# Nanobody replacements at the surface of a bacterial pyrophosphokinase

The target is bacterial 2-amino-4-hydroxy-6-hydroxymethyldihydropteridine pyrophosphokinase.

Target sequence: MEVFEAILALGANLGNPEDTFKKALKFIERDIGEILAVSRYYITAPLNPPDIKEQNDFLNAALSCRTSLPPKKLLTTVLDIEEKLGRKREESVKWGPRVIDIDIISIDNLIINEPGLSVPHPELHHRDFVLVPLKEIKPDFIHPELGLTVDEMLDALNKQGSQLFVKKSLSR

Starting nanobody, numbered sequentially along the chain: QVQLQESGGGLVQPGGSLRLSCAASGDISSLRIMGWYRQSPGKQRELVATITIRGITSHVYSVKGRFTISRENAKNAWYLQMNSLKPEDTGVYYCHARTRTLIESWGQGTQVTVSS

The two are predicted to dock like this:
């Protein structure tokens, strides 16, 4: 059975995101594999549409884990965890909003482009709220397509005048 | 300015092997990551494999274990060894290089056809 190191990104802005992350980490360790590192939790600005200004700030983090799940099974397992966390009993709504986003950022140095599964995540290099926690847990990460370090990707965002979302980290 | 030239394409039966070569000339000191893309009929160009100047390699999952990218520092060349070829590997293969500032250079492409 082949073993991978996967990097996952967490995001949440509903309810109590810290409690949601704690539950997510338990499910990830149970269903995906051993957690090797977890970043600090970062408070980040939401991606608000122009006509909706009431979203709370997000909590974002990154983690690395060791898994024997093949990439497609990793994806379905991540989606199952999101569903479990988003299906609160009091919300018995068929298509209610998700409480947490869990994104697959990378799986070793693999490149995957299949329906529903793109690795590394196609927006990785555009999102400071992914790059900042990623640098914390994997400072030697190099983008397998771009050949850039995390610092180089962050510098590119600054030089392009891109919106930055990370505000601060919570203490450990 | 960097110029790239591919060689090694051709017609091969399923299960066969080919080795693609890319030679780089010009301002090669600026290159950061080198690789291969392919384009199958009716599809978009896709990344196949990359290698950094430090030798770190990446491969698209569908070719893992069958294709190996390598480079030869002294000759400013990199290679794609393609083993256990399948009909779905058919396409035009382009060598590619990218600088630290994300400036891209492309070869003209070489046809690989896997057919019985």
């Amino acid at each position: 059975m082949e073993v991978f190191e996967a990097i996952l990104a967490l995001g949440a802005n509903l309810g109590n995101p810290e409690d949601t992350f704690k539950k997510a980490l338990k499910f990830i360790e149970r269903d995906i594999g051993e957690i090797l590192a977890v970043s600090r939790y970062y408070i980040t600005a939401p991606l608000n549409p122009p006509d909706i200004k009431e979203q709370n700030d997000f909590l974002n983090a990154a983690l690395s884990c060791r898994t024997s799940l093949p990439p497609k099974k990793l994806l379905t397992t991540v989606l199952d965890i999101e569903e479990k966390l988003g299906r609160k009993r009091e919300e018995s709504v068929k298509w209610g909003p998700r409480v947490i986003d869990i994104d697959i950022i990378s799986i070793d140095n693999l490149i995957i482009n299949e329906p529903g599964l793109s690795v590394p995540h196609p927006e990785l290099h555009h999102r400071d709220f992914v790059l900042v926690p990623l640098k914390e847990i994997k400072p030697d990460f190099i983008h397998p397509e771009l050949g850039l370090t995390v610092d180089e990707m962050l510098d590119a965002l600054n030089k392009q005048g891109s919106q930055l979302f990370v505000k601060k980290s919570l203490s450990r | 300015q960097v110029q790239l030239q591919e060689s090694g394409g051709g017609l091969v039966q399923p299960g066969g092997s080919l080795r693609l070569s890319c030679a780089a000339s010009g301002d090669i000191s600026s290159l950061r990551i080198m690789g291969w893309y392919r384009q199958s009929p009716g599809k978009q160009r896709e990344l196949v494999a990359t290698i950094t100047i430090r030798g770190i390699t990446s491969h698209v999952y569908s070719v893992k274990g069958r294709f190996t990218i390598s480079r030869e520092n002294a000759k400013n060349a990199w290679y794609l060894q393609m083993n256990s070829l399948k009909p779905e590997d058919t396409g035009v293969y382009y060598c590619h290089a990218r600088t630290r500032t994300l400036i891209e250079s492309w070869g003209q492409g070489t046809q690989v056809t896997v057919s019985s």

All structures and outcomes here are computed predictions, and none has been checked by experiment.

## CDR2 beside the target's I142

The first mutant combines T52N and I56T in the binder's CDR2 and is computed to be favorable. T52 has no steady target contact, whereas N52 grazes the target's I142. The smaller T56 gives up a light touch on I142 but keeps one on the target's N109, and the binder's R54 now packs against I142. The benefit may come from this rearrangement, though neither replacement can be credited alone. Both are carried forward.

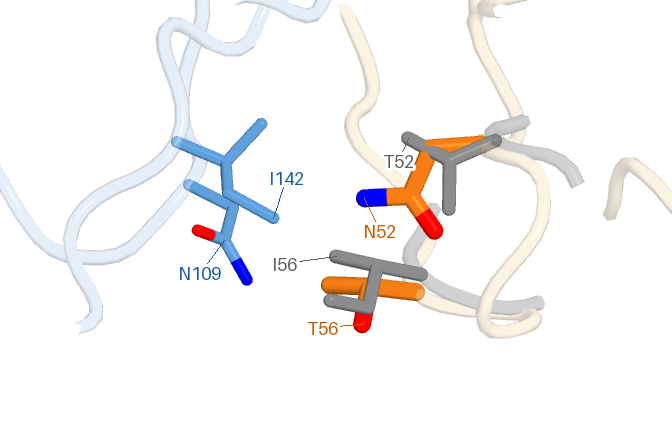
T52N and I56T beside the target's N109 and I142, with old side chains gray, new ones orange and target residues blue. Only one of the repeated predictions is pictured each time, with dashes for its possible hydrogen bonds; some don't hold up in repeat predictions, and the text doesn't count them.

## CDR3 and the target's E152

M34E with R100I is computed to be unfavorable against the best design so far and is dropped. Binder position 34 makes no steady contact either way, but it usually points into a nanobody's core, where a charge could be costly. I100 still rests on the target's E152 and removes a positive charge near the target's K159. Elsewhere, the binder loses hydrogen bonds from R32 to the target's G147 backbone and from Y37 to its E145, along with Y61's packing on its I112.

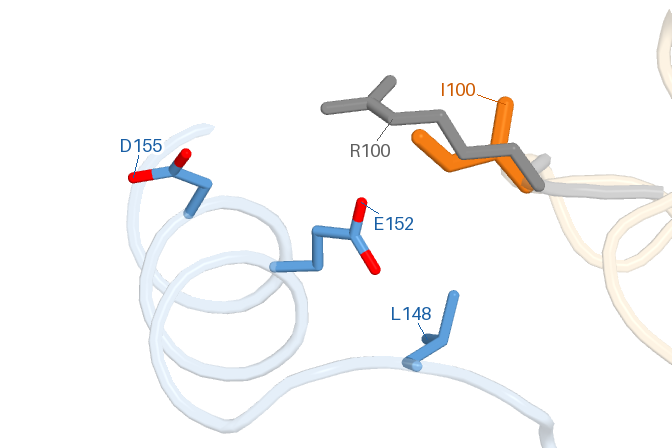
R100I near the target's L148, E152 and D155.

Paired instead with T101N, R100I again gives a mutant computed to be unfavorable. Binder position 101 has no steady contact before or after, and I100 only brushes the target's L148 and E152. The binder's R32 again loses its hydrogen bond, and its L102 comes off the target's L146. A short, branched side chain may cover this surface less well than arginine. Neither replacement is kept.

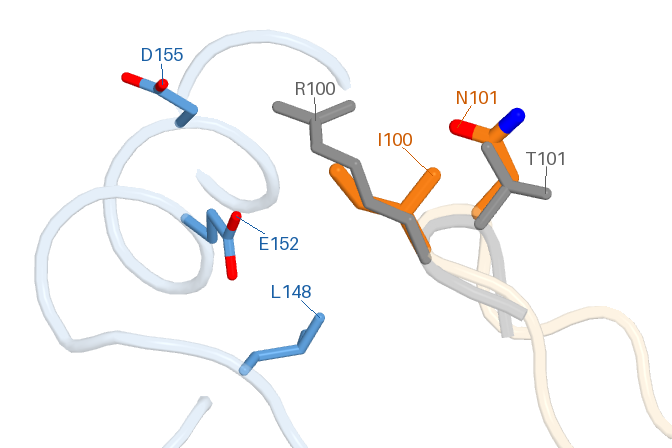
R100I and T101N with the target's L148, E152 and D155.

## CDR1 on the target's E145 to G147 loop

I33L and T57P together are computed to be favorable, and both join the best design so far. L33 keeps isoleucine's contacts with the target's L146 and G147 and also reaches E145, while P57, like threonine, just grazes the target's N109. The binder's N52 settles onto the target's I142, and its R54 gains a hydrogen bond to the target's D140 backbone. Leucine's shape may suit the loop better, and proline may stiffen CDR2. The binder's R32 and Y37 hydrogen bonds disappear here too, so they seem dispensable.

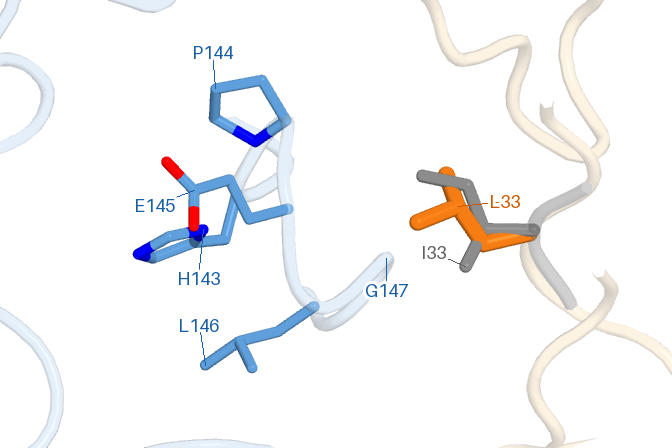
I33L against the target's loop from H143 to G147.

## The arginines of CDR2 and CDR3

The combination of R54V and R100L is computed to be roughly neutral and is not adopted. V54 cannot make arginine's hydrogen bond to the target's D140 and only skims its I142. L100 stays against the target's E152 without placing a like charge near its K159. A loss at one site may offset relief at the other, or both effects may be small.

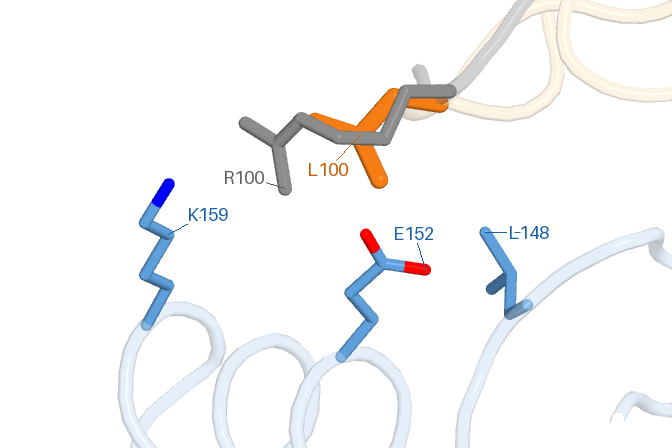
R100L among the target's L148, E152 and K159.

With P57Q as its partner, R100L yields a mutant computed to be unfavorable, which is set aside. L100 behaves as before, and Q57 touches the target's N109 as lightly as proline does. The contacts do not explain the result, although losing proline's backbone restraint could contribute.

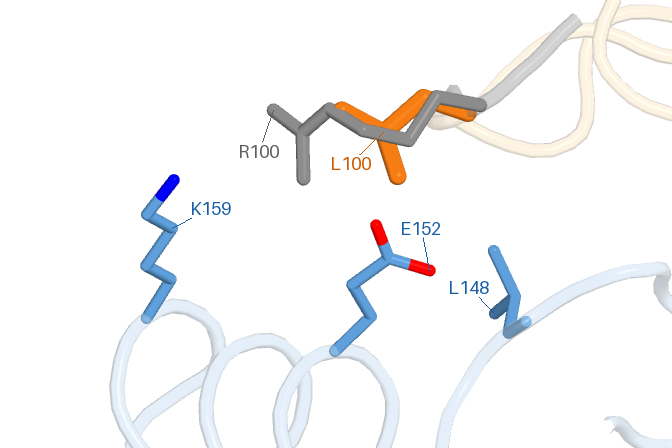
R100L in this pairing, with the target's L148, E152 and K159.

## Along the target's I111 strand and P144 loop

S58T plus H59Y is computed to be strongly unfavorable and is discarded. In the best design so far, S58 hydrogen bonds to the target's N109 backbone and nestles among its N109, I111 and P144, while H59 pairs backbone to backbone with I111. The mutant has no reliable predicted pose, so its contacts are unknown. Threonine's extra methyl may crowd the site, or tyrosine may disturb the pairing.

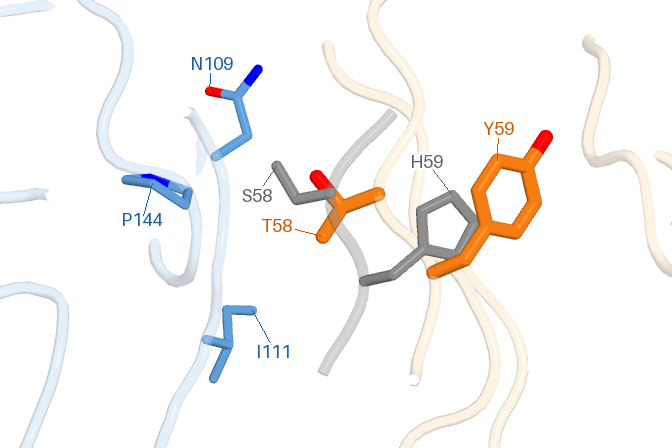
S58T and H59Y by the target's N109, I111 and P144.

Also computed to be strongly unfavorable is T50A with S58Y. Alanine lacks the hydroxyl that lets the binder's T50 hydrogen bond to the target's P144 backbone, and tyrosine puts a large ring where serine fits closely. Either could be responsible, but the binder cannot be placed with confidence. Both original residues stay.

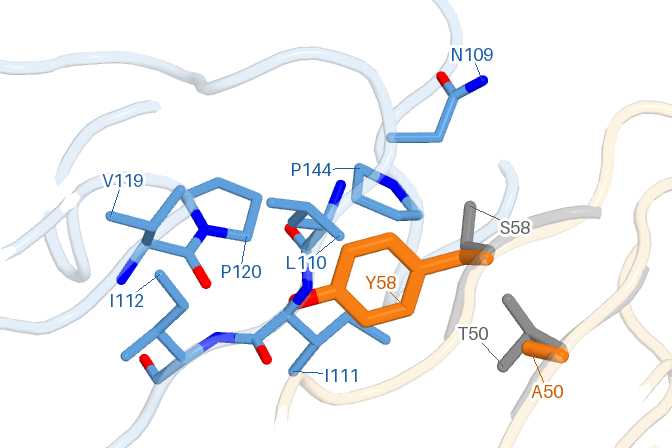
T50A and S58Y laid onto the earlier design's pose, near the target's N109, I111 and P144.

The next mutant, L33Y with H59W, is computed to be unfavorable by a wide margin and is not kept. Bulky aromatics replace the leucine lying on the target's E145, L146 and G147 and the histidine paired with its I111. No dependable pose emerges. Crowding is plausible, since even a backbone hydrogen bond needs the side chain to fit its surroundings.

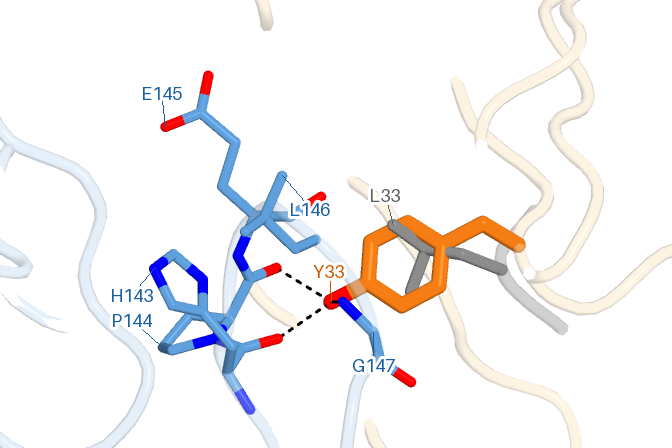
L33Y beside target residues H143 to G147.

L33N and R54D are jointly computed to be strongly unfavorable, and neither is retained. N33 makes a hydrogen bond to the target's P144 backbone but gives up leucine's packing across the loop. D54 loses the bond to the target's D140 and most of the contact with its I142, and the binder's R100 no longer packs against the target's E152. One hydrogen bond apparently cannot repay these losses, and aspartate may also be repelled by the acidic D140.

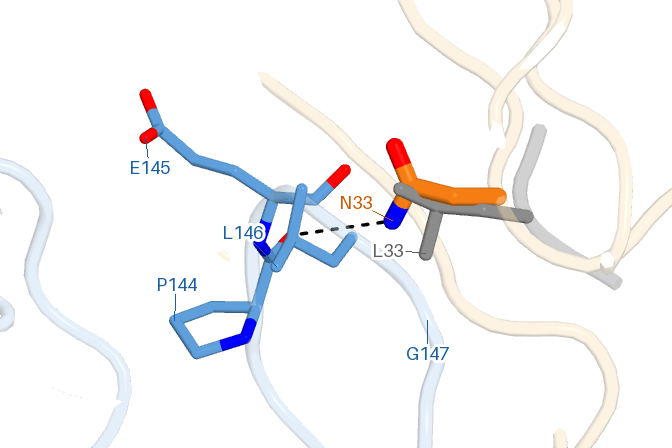
L33N with the target's P144, E145, L146 and G147.

## The target surface from I142 to E152

S30R with I53F is computed to be favorable, and this mutant becomes the best design so far. Binder position 30 has no steady contact as serine or arginine. I53 has none either, but F53 lies against the target's I142, while the binder's R54 loses its bond to the target's D140. An aromatic ring covering a hydrophobic side chain is the likelier source of the gain, though no mutant isolates it.

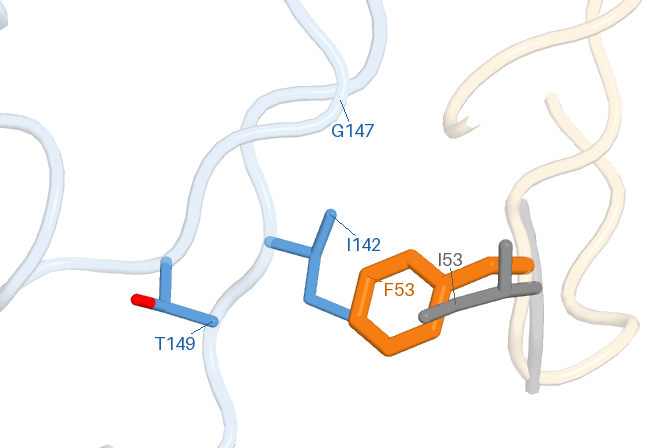
I53F near the target's I142, G147 and T149.

Combining T56I and R100V is computed to be strongly unfavorable, so both are left behind. The restored I56 grazes the target's N109 just as threonine does. V100 only brushes the target's L148 and E152, whereas arginine packs against E152. Valine's short reach may matter, but these modest contact changes hardly explain so large a drop.

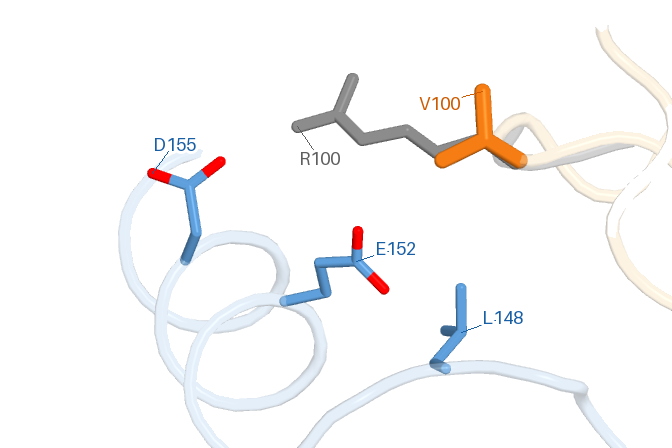
R100V near the target's L148, E152 and D155.

For T50F with N52K, the effect is computed to be highly unfavorable, and the best design so far stands. Phenylalanine cannot supply threonine's side-chain hydrogen bond to the target's P144, and lysine brings length and charge where asparagine rests on the target's I142. The pose is too uncertain to read, but both replacements may be too large.

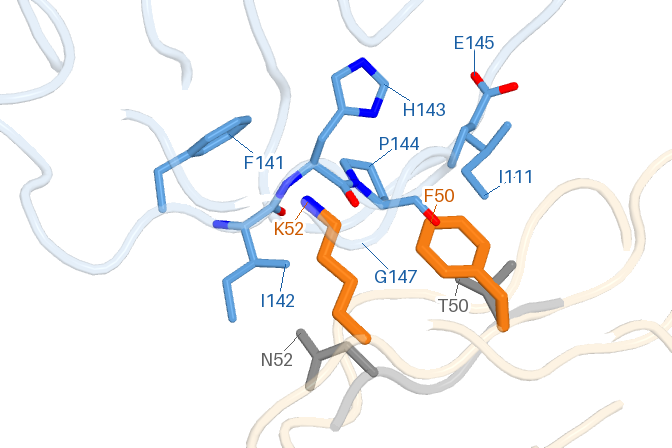
T50F and N52K laid onto the earlier design's pose, near the target's I111, I142 and P144.

L33M together with N52V is computed to be strongly unfavorable and is rejected. Methionine is longer and more flexible than the leucine on the target's E145 to G147 loop, and valine replaces the polar amide beside its I142 with a branched hydrocarbon. With no trustworthy pose, the cause stays open, but hydrophobicity alone seems insufficient for this pair of sites.

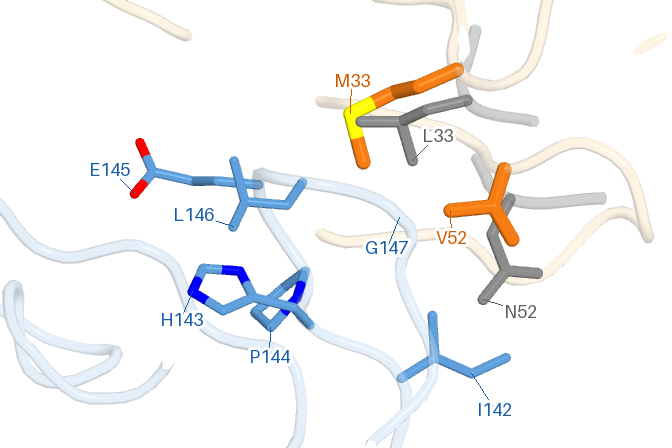
L33M and N52V along target residues I142 to G147.

R32K with F53H is computed to be unfavorable and is not carried forward. K32 preserves arginine's salt bridge to the target's E152, whereas H53 loses phenylalanine's packing on the target's I142 and finds no other steady contact. This supports a role for the nonpolar ring, although a cost from lysine cannot be excluded.

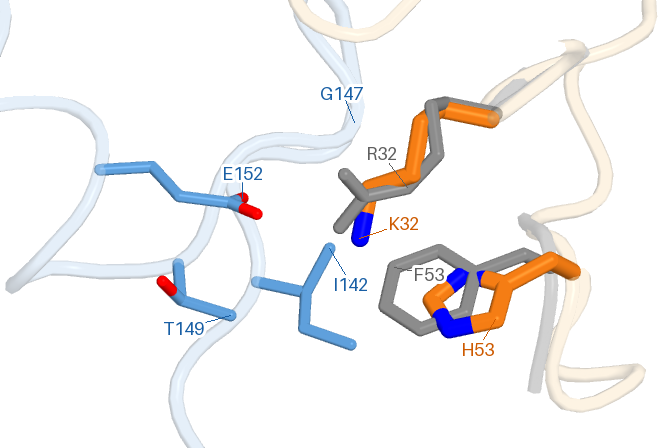
R32K and F53H with the target's I142, G147, T149 and E152.

## The whole interface

The best design overall carries S30R, I33L, T52N, I53F, I56T and T57P. It is computed to be far more favorable than the start, with a confidently predicted interface.

Final sequence: QVQLQESGGGLVQPGGSLRLSCAASGDISRLRLMGWYRQSPGKQRELVATINFRGTPSHVYSVKGRFTISRENAKNAWYLQMNSLKPEDTGVYYCHARTRTLIESWGQGTQVTVSS

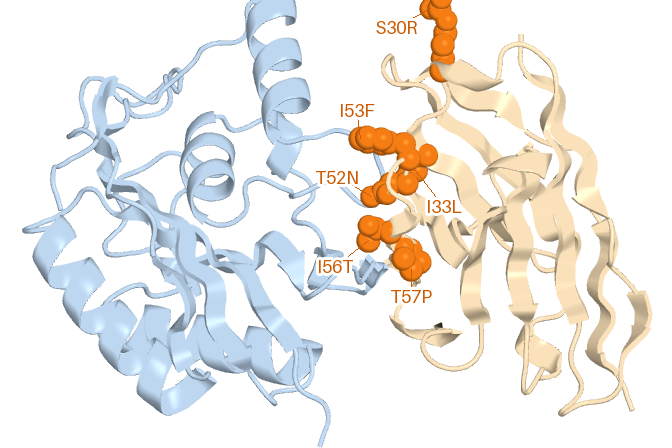
The final complex, with the target pale blue, the binder pale orange and side chains that differ from the start as orange spheres.

The predictions favor a binder that covers the target's I142 to L148 stretch with closely fitting side chains. Binder L33 lies across the target's E145 to G147, binder N52, F53 and R54 gather around its I142, and binder R98 and L102 cover its L146, with L102 also reaching L148. Toward the target's E152, they favor keeping a positive charge at binder position 32 and a long side chain, arginine, at 100.

They also favor the binder's small hydroxyl residues T50 and S58, which hydrogen bond to the target's backbone. Binder H59 and Y61 pair with the backbone of the target's I111, framework L47 and V60 pack against that residue, and framework K64 forms a salt bridge with the target's E2. Binder positions 47, 60, 61 and 64 are never varied, so their preferences remain open.

Because every mutant carries two replacements, the warnings are inferences. The predictions argue against added bulk at binder positions 50, 58 and 59, against trading L33 for aromatic, polar or more flexible residues, and against lysine or valine at 52, histidine at 53, aspartate at 54, and isoleucine or valine at 100.